# Side-chain replacements in a nanobody against a Bacillus group-specific protein

The starting design was a 115-residue nanobody, modelled with all three of its binding loops (CDR1, CDR2 and CDR3) against a group-specific protein from Bacillus.

Target sequence: MRKGYWNKSTALQVLHILLKEKYKMAEEDVLQTCDTKWVVANDLSTPLHNFWKNNPFRMLHDYNPEVYTIEKWEVIKRMRRKKRVGNKNTPIA

Starting nanobody: QLQLVESGGGLVQAGGSMRLSCAASGNIQVFLMGWHRQAPGKQRELVAKIHFGKPSYADSVKGRFTISRDNTKNTVYLQMNSLKVEDTAVYYCAARLGYNDPYYWGQGTQVTVSS

Computed backbone of the complex, before any changes:
Amino acid sequence: MRKGYWNKSTALQVLHILLKEKYKMAEEDVLQTCDTKWVVANDLSTPLHNFWKNNPFRMLHDYNPEVYTIEKWEVIKRMRRKKRVGNKNTPIA
Amino acid sequence: QLQLVESGGGLVQAGGSMRLSCAASGNIQVFLMGWHRQAPGKQRELVAKIHFGKPSYADSVKGRFTISRDNTKNTVYLQMNSLKVEDTAVYYCAARLGYNDPYYWGQGTQVTVSS
Repeated sequence: MRKGYWNKSTALQVLHILLKEKYKMAEEDVLQTCDTKWVVANDLSTPLHNFWKNNPFRMLHDYNPEVYTIEKWEVIKRMRRKKRVGNKNTPIA
Repeated sequence: QLQLVESGGGLVQAGGSMRLSCAASGNIQVFLMGWHRQAPGKQRELVAKIHFGKPSYADSVKGRFTISRDNTKNTVYLQMNSLKVEDTAVYYCAARLGYNDPYYWGQGTQVTVSS
């Protein structure tokens, strides 16, 4: 890895290309799909560590804070907790 | 390091129109881009900003100024219509990547509106 290869600008430009050109991902799918495993699989682990404390939501929020909001992220986190616990009283799949 | 160069300023009569351009040294697609202005003896103030095609304007210019960008040319524009003497200022192009990041600034272009 070359010294100084990653900065926030280059990382977010690569993220933009991945979302809009490579995967053509619908905005409503991004928060659920683009977890740590996805980021590592797409070669963004180093900038995720360097600039966003290994937190994909922090990176997505910096990329487009009006679309990838804290409120939407809290909904995703609640859905993931319910699926992990296997709560039979949860009406949503 | 992003560098910004403004152009298009000059002298214009009140009521006239003028278009400013800001050429960036690199890809601006993910940046929040904006125009600020500073009149003599006054603080620099935000005029307009644009991020991913969503513009926002200061109340004093709303309806008269239009910000736009051309990502293929790495250029941001400010179309200024119905100019007033009060619009006289040095206009600066600005870019910011994240909310916590400092701005990159151009060197400015003078706009002078005469009555």

The structures and binding outcomes described here were computed, not measured. Numbering runs sequentially along each chain and follows no antibody scheme.

CDR1 lay along a helical stretch of the target, with binder N27 against target Q13 and binder F31 against target S9. Binder Q29 hydrogen-bonded to target H16, and binder V30 nestled among target L12, Q13 and H16. In CDR2, F52 reached from target H16 to Y63 and N64, while K54 formed a salt bridge with E66 in a target loop. In CDR3, L97 covered target K8, S9 and L12, binder Y99 rested on target P65, and binder D101 formed a salt bridge with target K8.

This design was the first baseline, meaning the best design so far, from which each variant was made and against which it was judged.

## Variant 1: F to T at position 52

Replacing F with T at position 52 was predicted to destabilize the complex. The phenylalanine ring had spanned target H16, Y63 and N64, and the variant could not be placed reliably on the target. Threonine was probably too short and polar to fill that space.

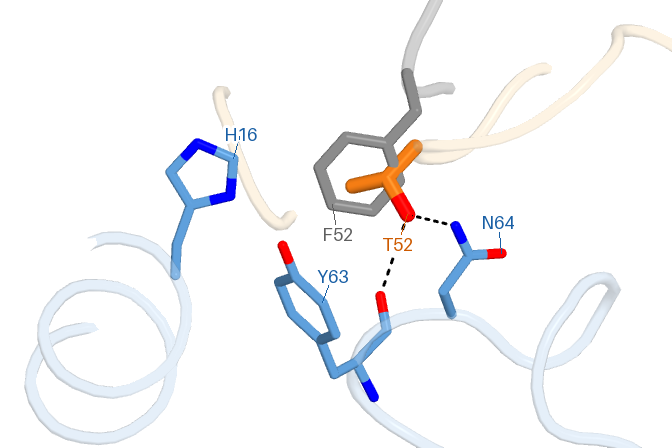
F to T at position 52, with the old side chain in gray, the new one in orange and target H16, Y63 and N64 in blue. Dashes in these pictures mark polar contacts in a single prediction; the text follows the consensus of the predictions, so the two can differ.

## Variant 2: N to R at position 27, V to I at 30, K to N at 54, Y to R at 99

When the binder took on R27, I30, N54 and R99, its predicted engagement was impaired. No dependable binding arrangement emerged. Losing the charge that paired with target E66, or crowding the site beside target L12, could have contributed, but the effects could not be separated.

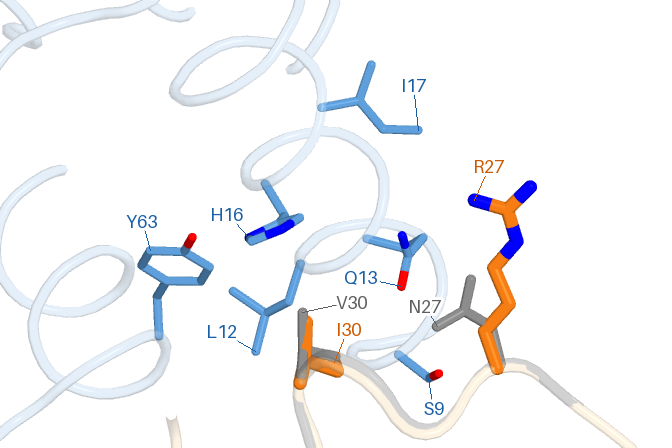
V to I at position 30 and N to R at 27, overlaid on the earlier pose beside target S9, L12, Q13, H16, I17 and Y63.

## Variant 3: N to G at position 27, H to I at 51, F to I at 52, D to N at 101

The combination of G27, I51, I52 and N101 gave a looser predicted binder than the baseline. Binder H51 had only grazed target Y63, N64 and P65, so the more obvious losses were the ring at 52 and the charge facing target K8. The variant's placement was uncertain, and no single replacement could be blamed.

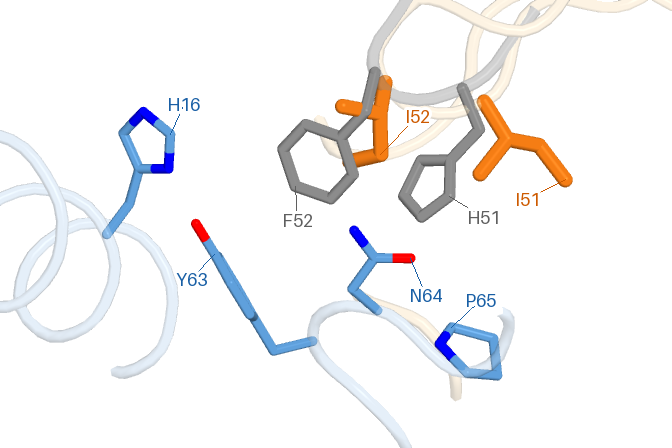
F to I at position 52 and H to I at 51, overlaid on the earlier pose beside target H16, Y63, N64 and P65.

## Variant 4: V to I at position 30, F to Y at 31, F to L at 52, D to S at 101

Taken together, I30, Y31, L52 and S101 worsened predicted binding, and the model found no convincing fit. The first three replacements were chemically conservative, whereas serine could not keep the salt bridge to target K8. That loss was one plausible cause, and the extra bulk in CDR1 another.

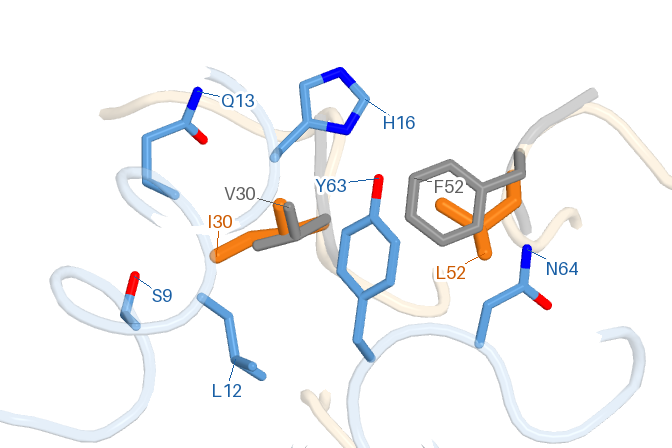
V to I at position 30 and F to L at 52, overlaid on the earlier pose beside target S9, L12, Q13, H16, Y63 and N64.

## Variant 5: F to P at position 31

The variant with F to P at position 31 showed diminished predicted binding and no well-defined placement. Proline removed the ring that had lain on target S9 and also restricted the backbone, either of which might have unsettled CDR1. The starting design remained the baseline.

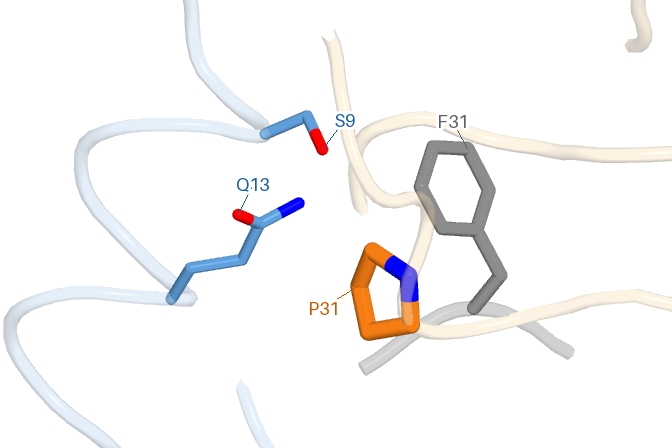
F to P at position 31, near target S9 and Q13.

## Variant 6: Y to G at position 99

With Y to G at position 99, binding was expected to be far better. Tyrosine had rested on target P65, while glycine merely brushed target D62, so contacts at this position did not explain the gain. Glycine allows backbone angles that other residues disfavor, and it may have let CDR3 settle closer: in this variant, the backbones of binder G98 and target D62 shared a hydrogen bond. The variant became the baseline.

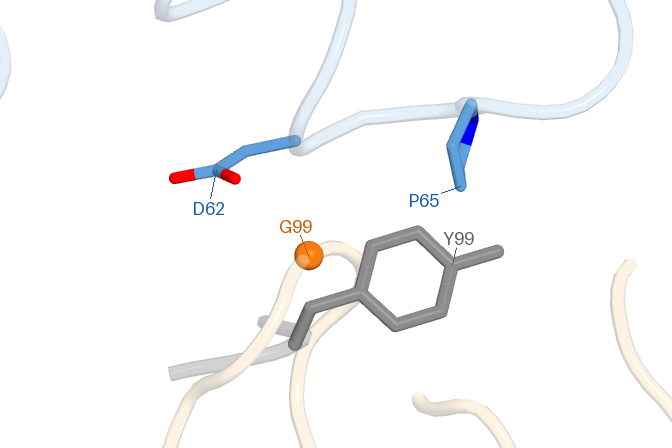
Y to G at position 99, near target D62 and P65.

## Variant 7: Q to N at position 29, F to W at 31, G to Y at 98, N to G at 100

The computed outcome of introducing N29, W31, Y98 and G100 was a more stable complex. Position 98 gave up its backbone hydrogen bond with target D62, but the tyrosine lay against target D62 and P65 while its backbone bonded to target K8. Binder W31 kept the contact with target S9. The shorter N29 lost the hydrogen bond to target H16, and position 100 made no lasting contact before or after.

The added packing at 98 was a plausible source of the gain, although this variant did not isolate it. All four replacements entered the baseline.

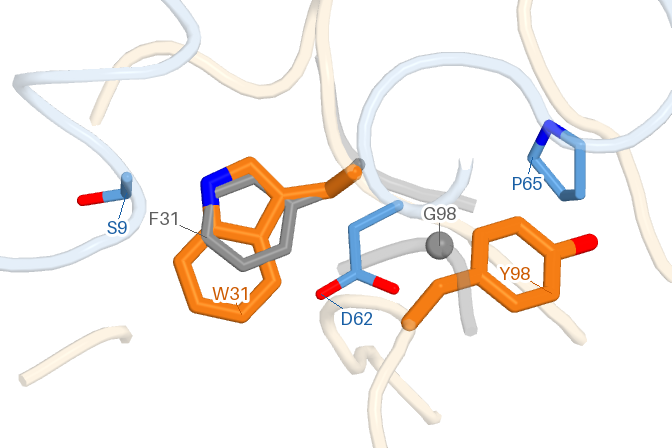
G to Y at position 98 and F to W at 31, near target S9, D62 and P65.

## Variant 8: V to P at position 30, W to V at 31, F to S at 52, G to I at 99

Once the binder took on P30, V31, S52 and I99, its modelled engagement was severely impaired, leaving its position unresolved. The rings facing target S9 and Y63 were gone, and both CDR1 and CDR3 had less backbone freedom. Any of these changes might have mattered.

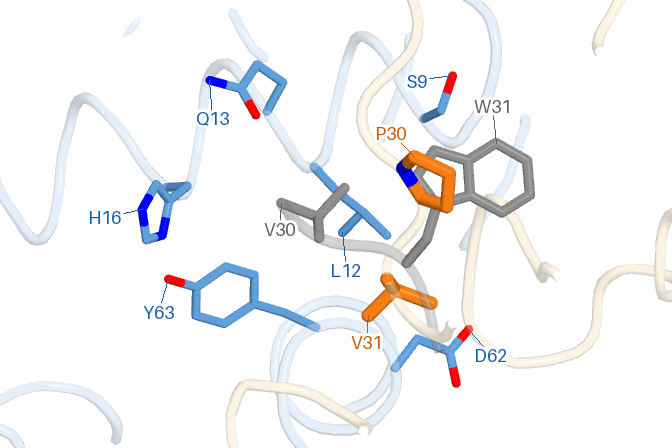
V to P at position 30 and W to V at 31, overlaid on the earlier pose beside target S9, L12, Q13, H16, D62 and Y63.

## Variant 9: V to A at position 30

Here V to A at position 30 was evaluated alone, and the result was a far looser predicted binder. Valine had fitted among target L12, Q13 and H16, whereas alanine gave no trustworthy complex. Such a large cost for two methyl groups suggested that filling this site helped anchor CDR1.

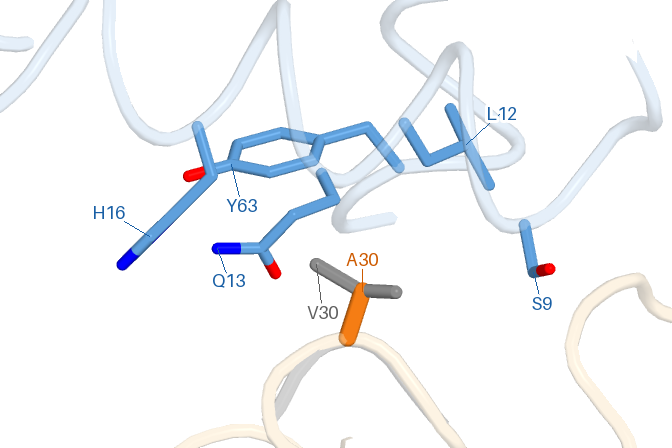
V to A at position 30, overlaid on the earlier pose beside target S9, L12, Q13, H16 and Y63.

## Variant 10: G to N at position 99

Next came G to N at position 99, which greatly worsened predicted binding. Glycine had only skimmed target K8 and D62, yet the asparagine variant had no reliable fit. As with the earlier tyrosine, a side chain here may have hindered the loop's preferred shape.

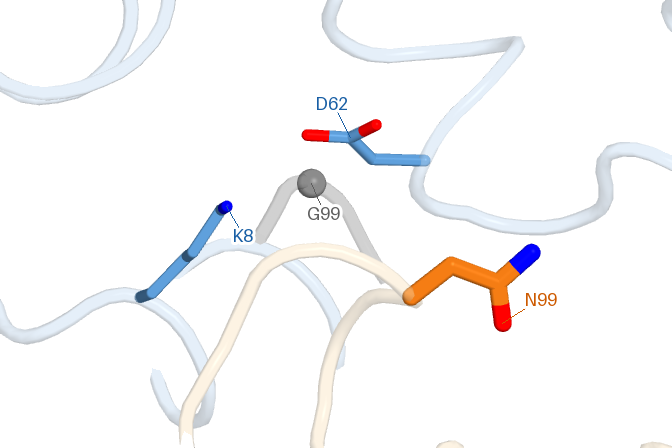
G to N at position 99, overlaid on the earlier pose beside target K8 and D62.

## Variant 11: N to D at position 27, N to S at 29, F to Y at 52, G to V at 99

In the variant carrying D27, S29, Y52 and V99, predicted binding was sharply diminished, and new contacts could not be assigned. Losing G99 might have sufficed, given the preceding variant. The effects of the new charge near target Q13, the serine near target H16 and the hydroxyl near target Y63 therefore remained unknown.

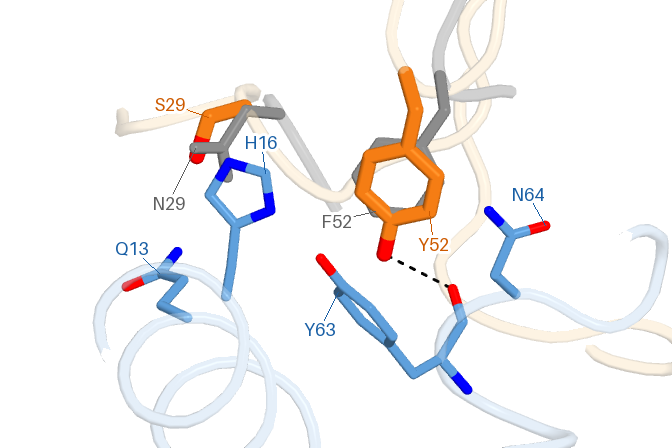
F to Y at position 52 and N to S at 29, near target Q13, H16, Y63 and N64.

## Variant 12: Y to N at position 98

With Y to N at position 98, binding was expected to be far poorer. Asparagine still lay against target D62 and P65 and gained a hydrogen bond to the D62 backbone, but the bond to target K8 disappeared. The new polar contact apparently could not make up for that bond and the broad surface of the ring.

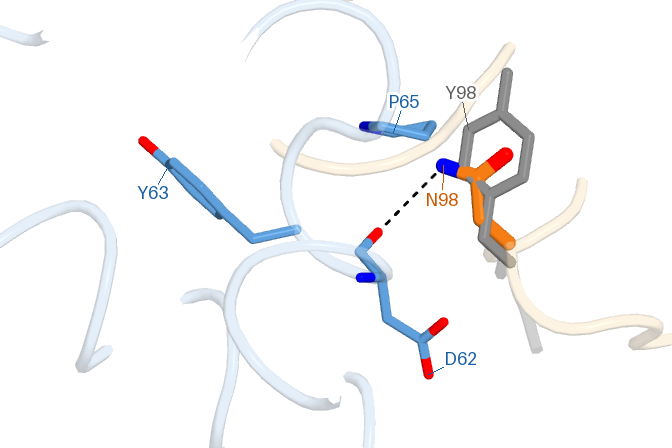
Y to N at position 98, near target D62, Y63 and P65.

## Variant 13: N to D at position 27, V to M at 30, Y to N at 98, G to D at 99

Introducing D27, M30, N98 and D99 was predicted to destabilize the complex greatly, and no credible pose emerged. The set repeated the costly N98 and altered the sensitive positions 30 and 99. Aspartate at 99 might also have been repelled by target D62.

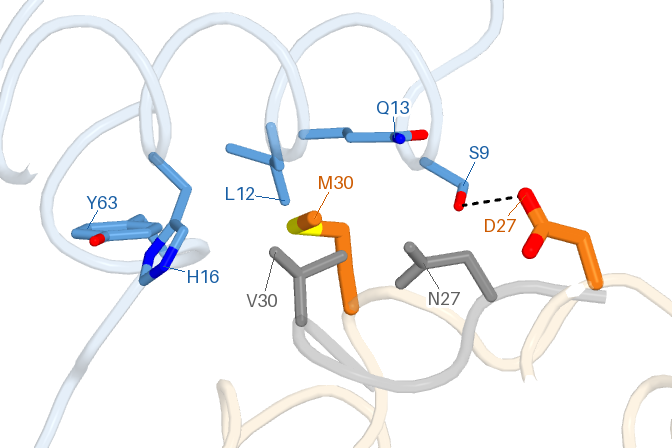
V to M at position 30 and N to D at 27, near target S9, L12, Q13, H16 and Y63.

## Variant 14: N to T at position 29

When the baseline, still variant 7, took on N to T at position 29, its predicted engagement was enhanced. Asparagine had scarcely reached target H16, whereas threonine sat against it. Its branched, methyl-bearing side chain probably offered the histidine ring a better packing surface. This variant became the baseline.

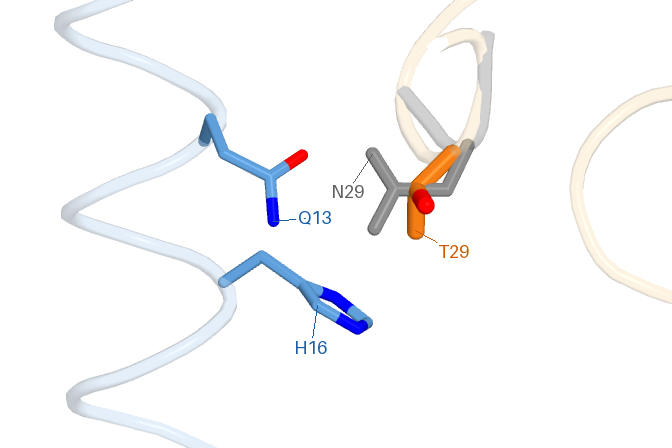
N to T at position 29, near target Q13 and H16.

## Variant 15: T to S at position 29, V to H at 30, L to Q at 97, D to W at 101

The combination of S29, H30, Q97 and W101 gave a far looser predicted binder with no clear placement. It put polar groups where binder V30 had met target L12, H16 and Y63, and where binder L97 had met target K8 and S9. It also removed the methyl at 29 and the charge paired with target K8, so several causes were possible.

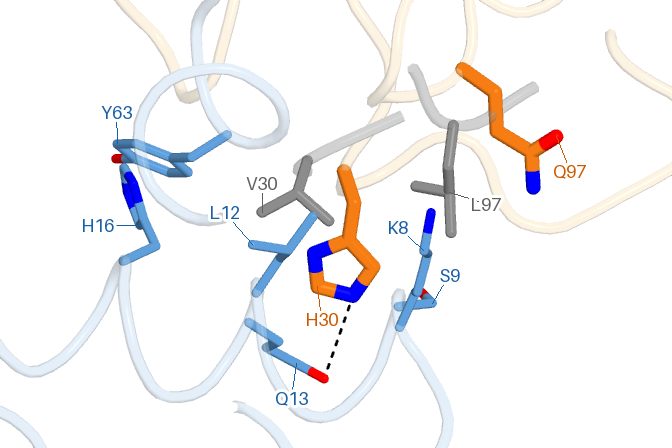
V to H at position 30 and L to Q at 97, near target K8, S9, L12, Q13, H16 and Y63.

## Variant 16: F to L at position 52

Next came F to L at position 52, which left predicted binding about the same. Leucine kept the contacts with target Y63 and N64 but not H16. Elsewhere, binder K54 lost its packing against target E66, and binder Y98 its backbone bond to target K8. A sizeable hydrophobic side chain thus seemed sufficient at 52 in this background, and the bond to K8 seemed dispensable. The baseline retained F52.

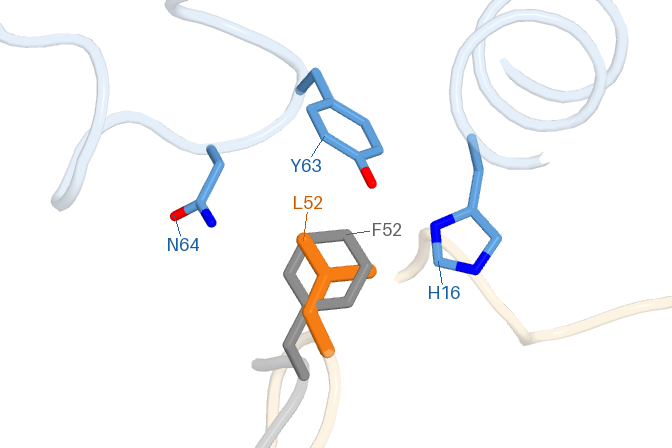
F to L at position 52, near target H16, Y63 and N64.

## Variant 17: Y to L at position 98

The variant with Y to L at position 98 showed greatly diminished predicted binding and could not be positioned with confidence. Since neither polar asparagine nor hydrophobic leucine substituted for tyrosine, the surface formed by target D62 and P65 probably favored its flat ring or its longer reach.

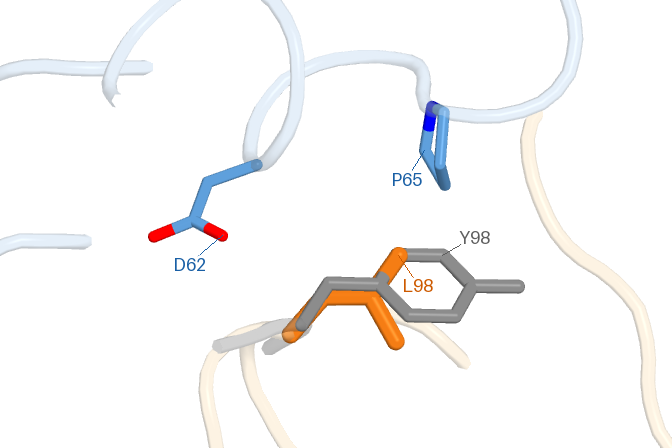
Y to L at position 98, near target D62 and P65.

## The resulting design and what the target favored

Variant 14 was the best overall, with far better predicted binding than the start and a confidently modelled interface. It carried Q to T at position 29, F to W at 31, G to Y at 98, Y to G at 99 and N to G at 100.

Final nanobody: QLQLVESGGGLVQAGGSMRLSCAASGNITVWLMGWHRQAPGKQRELVAKIHFGKPSYADSVKGRFTISRDNTKNTVYLQMNSLKVEDTAVYYCAARLYGGDPYYWGQGTQVTVSS

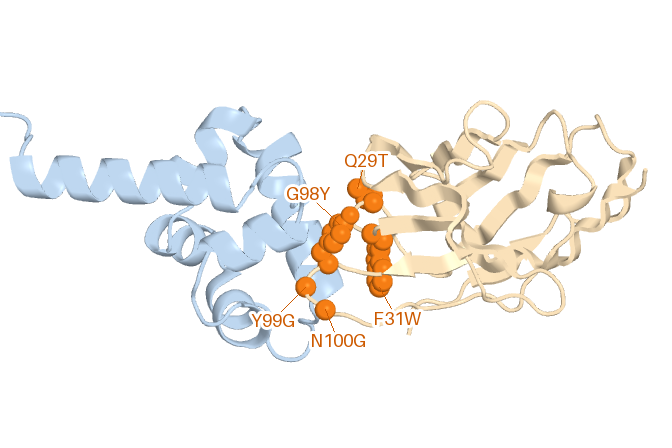
The whole final complex, with the target in pale blue, the binder in pale orange and side chains that differ from the start as orange spheres.

Along the target's helical face, the predictions favored compact, branched side chains: binder V30 against target L12, H16 and Y63, and binder T29 against target H16. They also favored a large hydrophobic residue, F or L, at binder position 52 over target Y63 and N64. In CDR3 they favored tyrosine at 98 over target D62 and P65, followed by glycine at 99.

Around this core, binder W31 met target S9, binder L97 covered target K8 and S9, and binder H51 hydrogen-bonded to the backbone of target Y63. Binder K54 and D101 supplied charges opposite to target E66 and K8. These residues appeared worth keeping, although none was replaced alone.

The predictions argued against alanine at binder position 30, proline at 31, threonine at 52, asparagine or leucine at 98, and giving up the glycine at 99, which mattered greatly despite hardly touching the target.